The target, sporulation protein Cse60 from Bacillales: MIQVKEFVDADNSYAENKANEFLAGLREEQVVNICYGSVVKSSRDGAEHQRSSILVVYKTNEGQ

The starting antibody Fv, heavy and light chains: VH: QVQLQQSGPRLVRPSQTLSLTCAISGDSVSRTGNAWSWIRQSPSRGLEWLGRTLYKDSWVNEYAVSVKSRITVNPDTSRNQFTLQLNSVTPEDTALYYCARIDYLELPGAFDYWGQGTLVTVSS VL: QSALTQPASVSGSPGQSITISCTGTSSLDQGDDWVTWYQQHPDKAPKVLLYEDDKRYSGVSSRFSGSKSGNTASLTISGLQAEDQADYHCSSLAGPSRYVFGGGTKLTVL

Predicted complex (target, then binder):
């Protein structure tokens, strides 16, 4: 079964950490694709910040 | 039900090697998607992650920078267990030692099963 | 040394709500890496309460909730009960397959 998981943060390094934590549990052949996106988002103080999103597309055999 | 059962000596002399074993039931040490860690707890440092092993096409280890030069974590698939070896111990290594699991797919970043703990005293 | 700061102790009365903070060193005003919360009763191993900042682990009461704002994560316990008296720890990712814990918070139920 093909699944997706999205990782979003305020900084590329933080999205990478979450994504890499999840990817540590996958064999290489389970990873179908890794997609990157970014958006501009306003913070609570009104400043604009670039936010990154990493989408991991992967195969699973359904849980154990 | 996953269970982690620890064993090993509770008293170790300075400069010796601390060795602990964590036996796994209800899961396999070589199951892809899970990592097997050692964590210690002391009054002065709180909880401290030490290192882990996991199987992903081969055995892959990671260790905390603070102990990297002295630590080895070894899996044993035939006995379904993993061990901690911490070389050249000092009294600063006195702590309550735990083994623990991460299921990266279901609970990434979280240690969901823990052993019962082993209090190790480093003293002459 | 932990990069996550927790208050050493908090207290509350039965039925009240309390909040325990976990503050990182990040200067960004949006969340850091995933925070996990653990409960630890005396002479017991820690147990997961929340993971991925605010998701409750299976079997954990809805009285436990999490939030994160800026570089501070918060664990809130509503309807405080005597059995909630325990130590509470936060943890966060510290790089690929690396983890850091807060110093822990002792909760006393008065």
């Amino acid at each position: 079964m093909i699944q997706v998981k999205e990782f979003v943060d305020a900084d590329n390094s933080y999205a990478e950490n979450k994504a890499n934590e999840f990817l540590a549990g996958l064999r290489e052949e389970q990873v179908v694709n890794i997609c990157y996106g970014s958006v501009v988002k306003s913070s609570r103080d009104g400043a604009e910040h670039q936010r990154s999103s990493i989408l991991v597309v992967y195969k699973t055999n359904e849980g154990q | 039900q996953v269970q982690l059962q620890q064993s090993g000596p509770r008293l170790v002399r300075p400069s010796q090697t601390l060795s602990l074993t964590c036996a796994i039931s209800g899961d396999s040490v070589s199951r892809t998607g899970n990592a097997w860690s050692w964590i210690r707890q002391s009054p002065s440092r709180g909880l401290e992650w030490l290192g882990r092993t996991l199987y992903k096409d081969s055995w892959v280890n990671e260790y905390a920078v603070s102990v990297k030069s002295r630590i080895t974590v070894n899996p044993d698939t035939s006995r379904n267990q993993f061990t901690l070896q911490l070389n050249s111990v000092t009294p600063e290594d006195t702590a309550l030692y735990y083994c623990a699991r991460i299921d990266y797919l279901e609970l990434p970043g979280a240690f969901d099963y823990w052993g019962q703990g082993t209090l190790v005293t480093v003293s002459s | 040394q932990s990069a996550l700061t927790q208050p050493a102790s908090v207290s509350g009365s039965p039925g009240q709500s309390i909040t325990i903070s976990c503050t990182g060193t990040s200067s960004l005003d949006q969340g850091d890496d995933w925070v996990t919360w653990y409960q630890q009763h005396p002479d017991k191993a820690p147990k997961v309460l929340l993971y991925e900042d605010d998701k409750r682990y299976s079997g954990v009461s809805s009285r436990f909730s999490g939030s994160k704002s800026g570089n501070t994560a918060s664990l809130t316990i509503s309807g405080l009960q005597a059995e909630d008296q325990a130590d509470y720890h936060c943890s966060s990712l510290a790089g690929p397959s690396r983890y850091v814990f807060g110093g822990g918070t002792k909760l006393t139920v008065l």

The site centred on the target helix running from Asn17 to Gly25, with its neighbouring loops and a strand carrying Lys5 and Phe7. In the starting design, the light chain covered one end, with light Trp34 and Leu93 against target Lys18 and Glu21, and light Tyr99 hydrogen bonded to that glutamate. At the other end, heavy Tyr104 and Leu105 lay along the helix, while heavy Lys56 reached the backbone of target Leu23 and Leu26.

Residues are numbered sequentially along each chain, without an antibody scheme. All structures and binding changes described here were computed predictions, not measurements.

Step 1 combined heavy Gly33His, heavy Tyr104Met and light Asp32Tyr, and as a result predicted affinity increased. Heavy Met104 covered target Glu21, Ala24 and Gly25, as the tyrosine had. Heavy 33 and light 32, previously marginal, formed backbone hydrogen bonds with target Gly25 and Asn12 respectively. The pose shifted: target Glu21 exchanged a hydrogen bond from heavy Gly109 for a salt bridge with heavy Arg52, and heavy Asp57 reached the backbone of target Glu28. No single mutation could be credited, and all three were carried forward as the current lead.

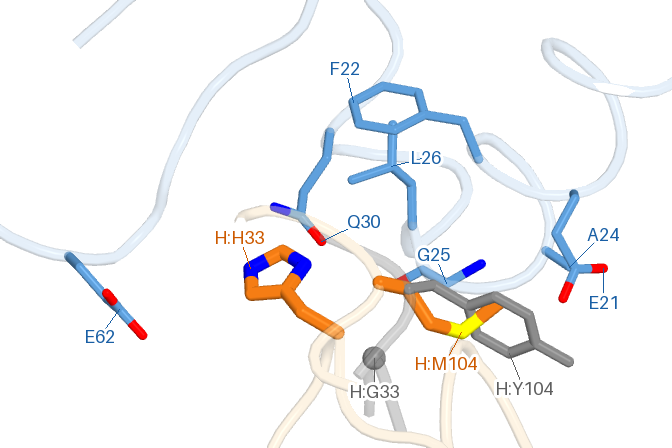
Heavy Tyr104Met and Gly33His near target Glu21, Ala24 and Gly25, with old side chains gray, new ones orange and target residues blue. Each close-up shows one of several predicted models, with close polar atoms joined by dashes; the description keeps to bonds found in a majority of the models.

Step 2, heavy Lys56Met with light Asp33Glu and Leu93Tyr, amounted to a large downgrade in predicted binding. In the lead, heavy Lys56 hydrogen bonded to the backbone of target Leu23 and Leu26, and light Leu93 rested on target Lys18 and Glu21. Light Asp33 formed a salt bridge with target Lys18 and hydrogen bonds to Ser13 and the Tyr14 backbone. The variant could not be placed reliably, so disruption at any of the three positions might have been responsible.

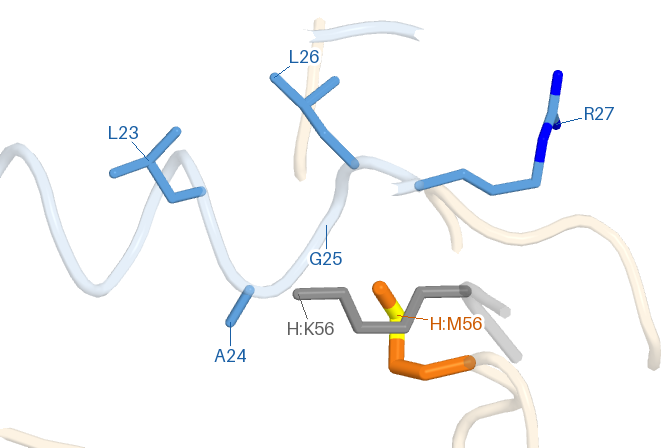
Heavy Lys56Met beside target Leu23, Leu26 and Arg27.

On the prediction for step 3, light Asp33Leu alone would make binding far weaker. No dependable pose emerged. Leucine is roughly the shape of aspartate but can neither pair with target Lys18 nor accept hydrogen bonds from Ser13 and Tyr14, which suggested that this CDR-L1 position depended on its polar chemistry.

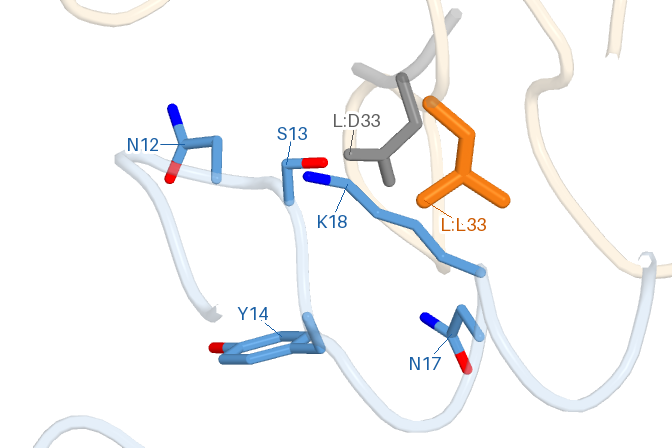
Light Asp33Leu beside target Ser13, Tyr14 and Lys18.

With heavy Arg31Tyr, light Tyr32Glu and light Asp33Glu in step 4, modelled affinity fell sharply, and the pose became uncertain. Heavy Arg31 had made no consistent contact, and light Tyr32 had bonded to target Asn12 through its backbone. That left light Asp33Glu as a plausible but unisolated cause: glutamate keeps the charge, but its extra length may misplace it between target Ser13 and Lys18.

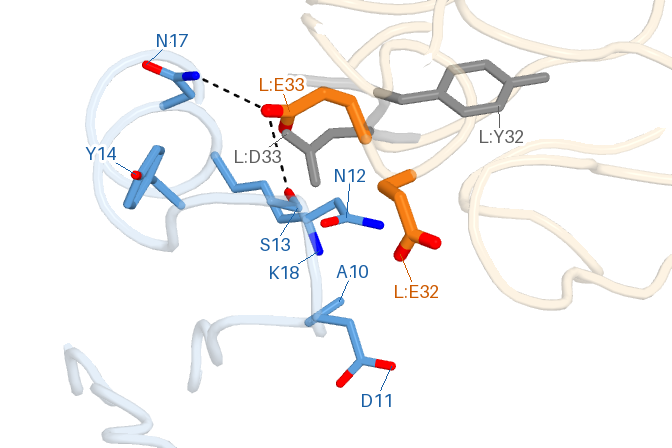
Light Asp33Glu and Tyr32Glu near target Asn12, Ser13, Tyr14 and Lys18.

Heavy His33Thr, light Asp33Gln and light Tyr99Asn made step 5 a major downgrade to computed binding, with no trustworthy placement on the target. Threonine could in principle keep the backbone bond from heavy 33 to target Gly25. Glutamine, however, removed the charge facing target Lys18, and asparagine removed the ring lying on target Glu21. Either loss could have mattered.

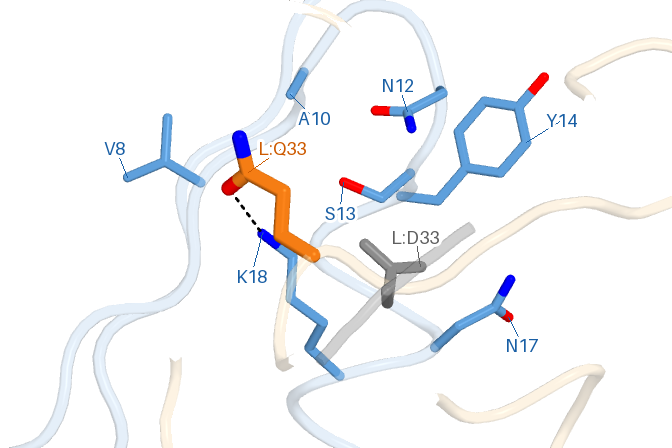
Light Asp33Gln among target Ser13, Tyr14, Asn17 and Lys18.

In step 6, heavy Arg31His, heavy Asp57Leu and light Ser97Ala were predicted to make binding much weaker. The new contacts could not be established. Of the old residues, heavy Arg31 had no stable partner and light Ser97 only grazed target Glu21, whereas heavy Asp57 lay against target Arg27 and Glu28 and hydrogen bonded to the latter's backbone. Losing that polar contact seemed the likeliest explanation.

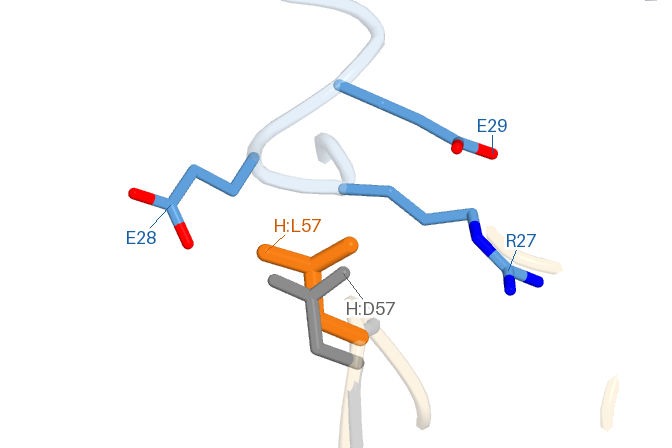
Heavy Asp57Leu, laid onto the earlier design's pose, near target Arg27, Glu28 and Glu29.

As a result of light Trp34Asp in step 7, predicted affinity dropped steeply, and no convincing pose remained. The tryptophan had spanned target Phe7, Lys18 and Glu21, bridging strand and helix. Aspartate probably left that broad surface uncovered while bringing a negative charge close to the target glutamate.

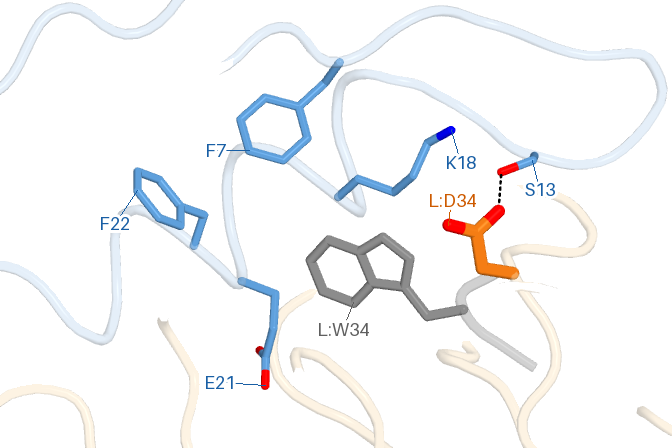
Light Trp34Asp facing target Phe7, Lys18 and Glu21.

Step 8, light Asp33Trp, was a severe downgrade to modelled binding and left the complex poorly defined. A bulky indole could not reproduce the salt bridge to target Lys18 and may have crowded the loop at Ser13 and Tyr14. Added surface appeared to be no substitute for the aspartate's polar contacts.

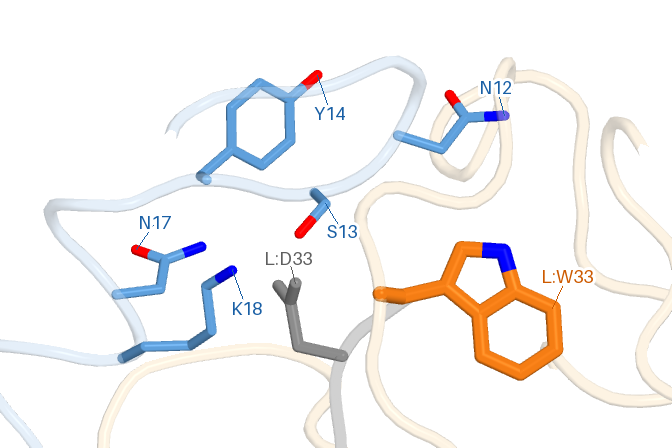
Light Asp33Trp, laid onto the earlier design's pose, near target Ser13, Tyr14 and Lys18.

On the prediction for step 9, light Tyr99His would weaken binding greatly. Tyrosine had both leaned on target Glu21 and hydrogen bonded to it. Histidine is also aromatic and polar, but has less surface and a shorter reach. Without a reliable pose, it was unclear which shortfall mattered.

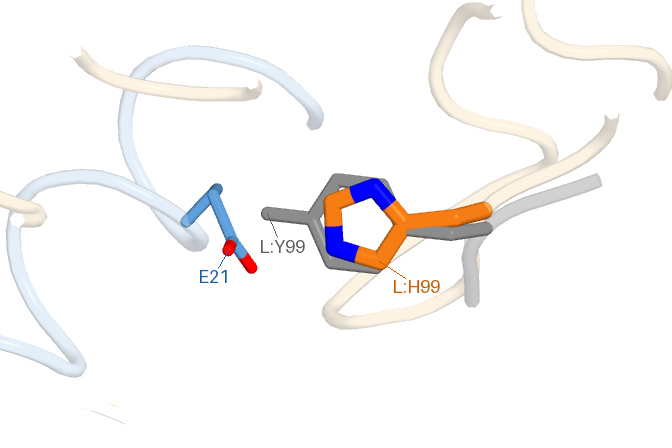
Light Tyr99His beside target Glu21.

With heavy Met104Leu in step 10, computed affinity increased. Leucine touched the same target residues, Glu21, Ala24 and Gly25, and heavy Lys56 gained a contact with that alanine. The small target residues leave a shallow patch on the helix, which a compact, less flexible side chain may have fitted better. This variant became the current lead.

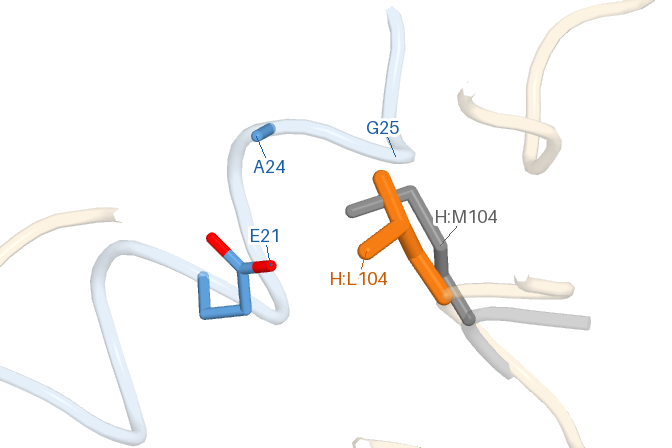
Heavy Met104Leu over target Glu21, Ala24 and Gly25.

Step 11, heavy Asp57Ile, counted as a large downgrade in expected binding, and its pose was unresolved. Aspartate had contacted target Arg27 and hydrogen bonded to the Glu28 backbone, despite that glutamate's like charge. Isoleucine removed the repulsion but also the side chain's ability to hydrogen bond, apparently a poor trade. This supported the reading of step 6.

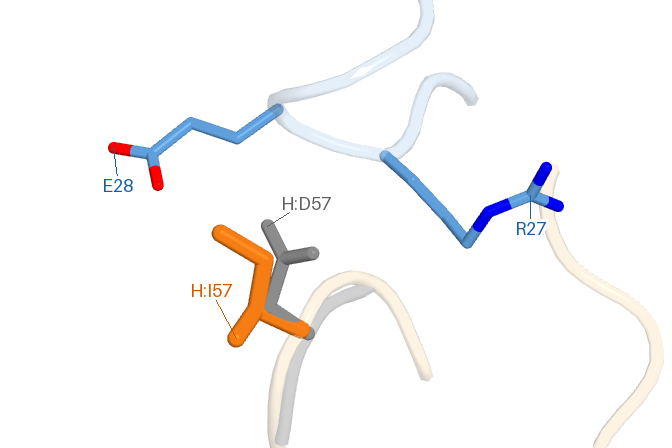
Heavy Asp57Ile, laid onto the earlier design's pose, near target Arg27 and Glu28.

In step 12, heavy His33Gly, a return to the starting residue, was predicted to make binding stronger. The backbone hydrogen bond to target Gly25 survived without the histidine's packing. Heavy Leu105 gained contacts with target Gly25 and Leu26 and left Tyr58, while heavy Lys56 stopped resting on Leu26. Removing the ring may have let CDR-H3 settle more closely on the helix end. Glycine was carried forward in the current lead.

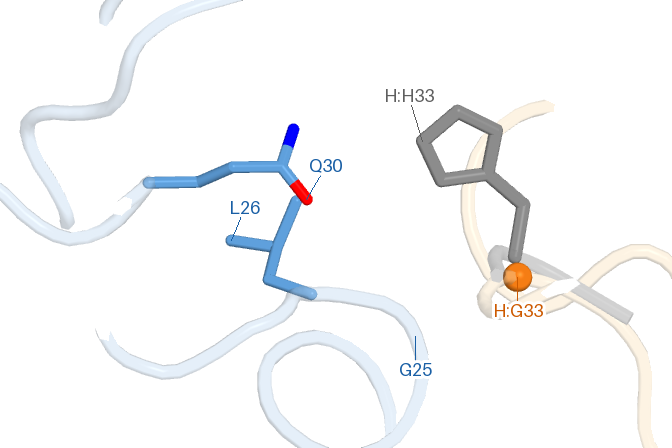
Heavy His33Gly beside target Gly25 and Leu26.

After light Gln30Met in step 13, predicted affinity held about level. Both residues hydrogen bonded to target Asn17 through their own backbone, which probably explained why the side chain mattered little. The current lead kept glutamine.

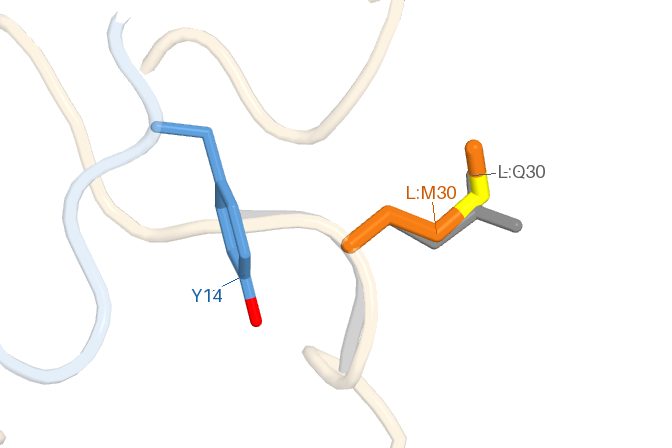
Light Gln30Met near target Tyr14.

Step 14 joined light Tyr32His, Pro96Asn and Ser97Phe, a roughly neutral set for modelled binding. Light His32 kept the backbone bond to target Asn12. Light 96 traded packing against target Asn17 for a hydrogen bond to Asn20, and light Phe97 covered target Asn20 and Glu21 where serine had scarcely reached. Light Leu93 lost its contact with that glutamate, so gains and losses may have cancelled. None of the mutations was kept.

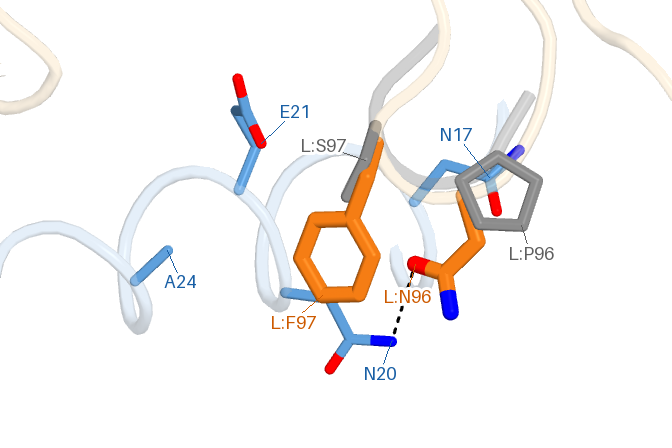
Light Ser97Phe and Pro96Asn near target Asn17, Asn20 and Glu21.

On the prediction for step 15, light Pro96Leu would leave binding much the same. Its contact moved from target Asn17 to Asn20, seemingly an even exchange between two polar neighbours on the helix. The current lead was unchanged.

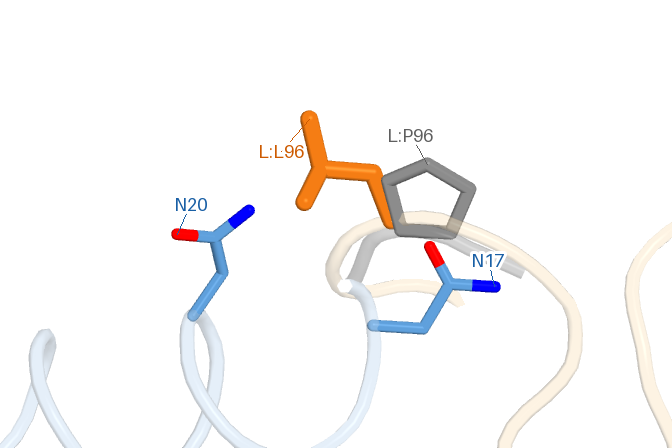
Light Pro96Leu beside target Asn17 and Asn20.

As a result of heavy Leu104Phe in step 16, computed affinity decreased sharply. Phenylalanine still covered target Glu21, Ala24 and Gly25, but heavy Arg52 lost its salt bridge to that glutamate, heavy Leu105 left target Gly25, and light Asp33 no longer packed against target Lys18. Hydrogen bonds seen with the starting tyrosine returned, from heavy Gly109 to target Glu21 and from light Asp33 to target Asn17. An aromatic ring here may therefore have pushed the interface toward its original arrangement. Leucine stayed.

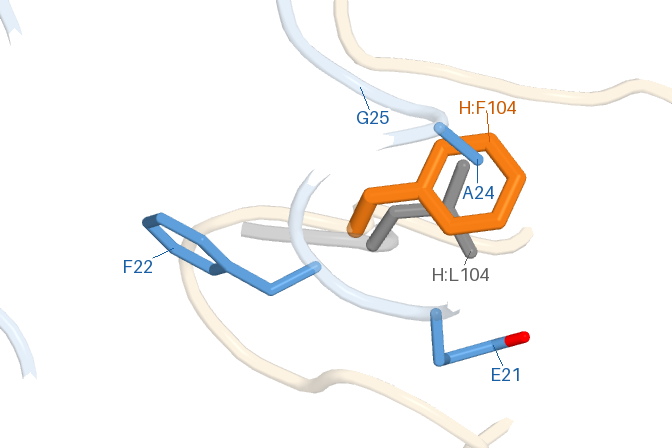
Heavy Leu104Phe over target Glu21, Phe22, Ala24 and Gly25.

Step 17, heavy Asp57Asn with light Ser97Thr and Tyr99Trp, was about neutral for predicted binding and was not carried forward. Heavy Asn57 kept the bond to the target Glu28 backbone, shed the like charge and added a hydrogen bond to target Glu29. Light Thr97 remained peripheral. Light Trp99 lay on target Glu21 without tyrosine's hydrogen bond, hinting that a large ring mattered more than the hydroxyl, although a gain at heavy 57 could have masked a loss.

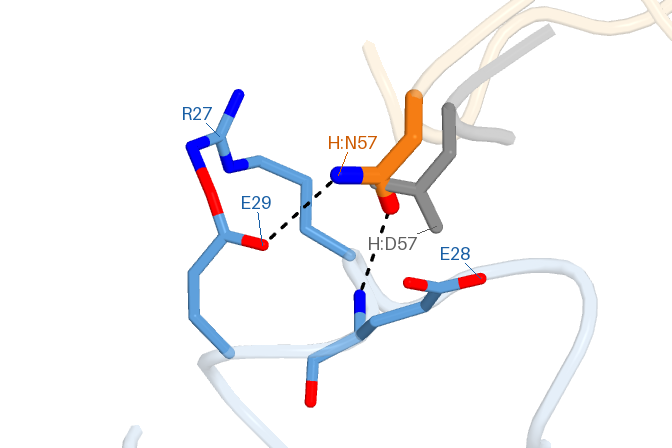
Heavy Asp57Asn beside target Arg27, Glu28 and Glu29.

The best design overall was the lead from step 12: VH: QVQLQQSGPRLVRPSQTLSLTCAISGDSVSRTGNAWSWIRQSPSRGLEWLGRTLYKDSWVNEYAVSVKSRITVNPDTSRNQFTLQLNSVTPEDTALYYCARIDLLELPGAFDYWGQGTLVTVSS VL: QSALTQPASVSGSPGQSITISCTGTSSLDQGYDWVTWYQQHPDKAPKVLLYEDDKRYSGVSSRFSGSKSGNTASLTISGLQAEDQADYHCSSLAGPSRYVFGGGTKLTVL

It differed from the start by heavy Tyr104Leu and light Asp32Tyr. Its predicted binding was far better, although the modelled interface was only moderately confident.

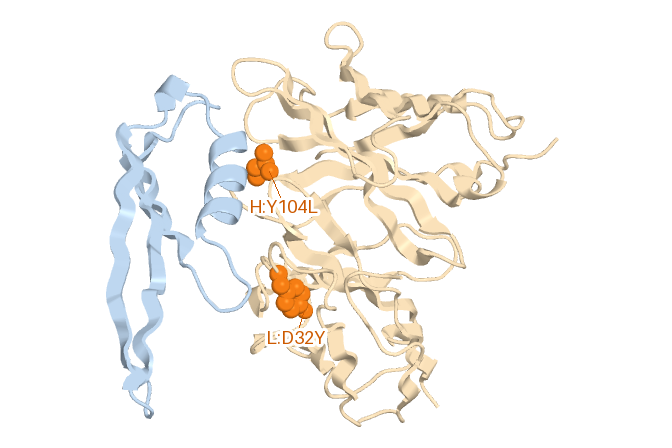
The whole final complex, with the target pale blue, the binder pale orange and the side chains that differ from the start as orange spheres.

For this target, the predictions favored a binder that covered the helix and held a polar contact at each end. Light 33 called for aspartate facing target Ser13, Tyr14 and Lys18: leucine and tryptophan each fared badly alone, as did every combination containing glutamate or glutamine. Heavy 57 called for a small polar side chain able to bond to the target Glu28 backbone, with asparagine tolerated in combination.

Between those ends, the predictions favored tryptophan at light 34, a large aromatic at light 99, leucine at heavy 104 and glycine over histidine at heavy 33. The best model also had heavy Arg52 paired with target Glu21, heavy Lys56 on the target backbone, and heavy Leu105 and light Leu93 along the helix, though none of these was tested alone. Light 30, 32, 96 and 97 accepted some substitutions with little predicted effect. The changes to avoid were hydrophobic residues at either polar end, smaller side chains at light 34 or 99, and an aromatic ring at heavy 104.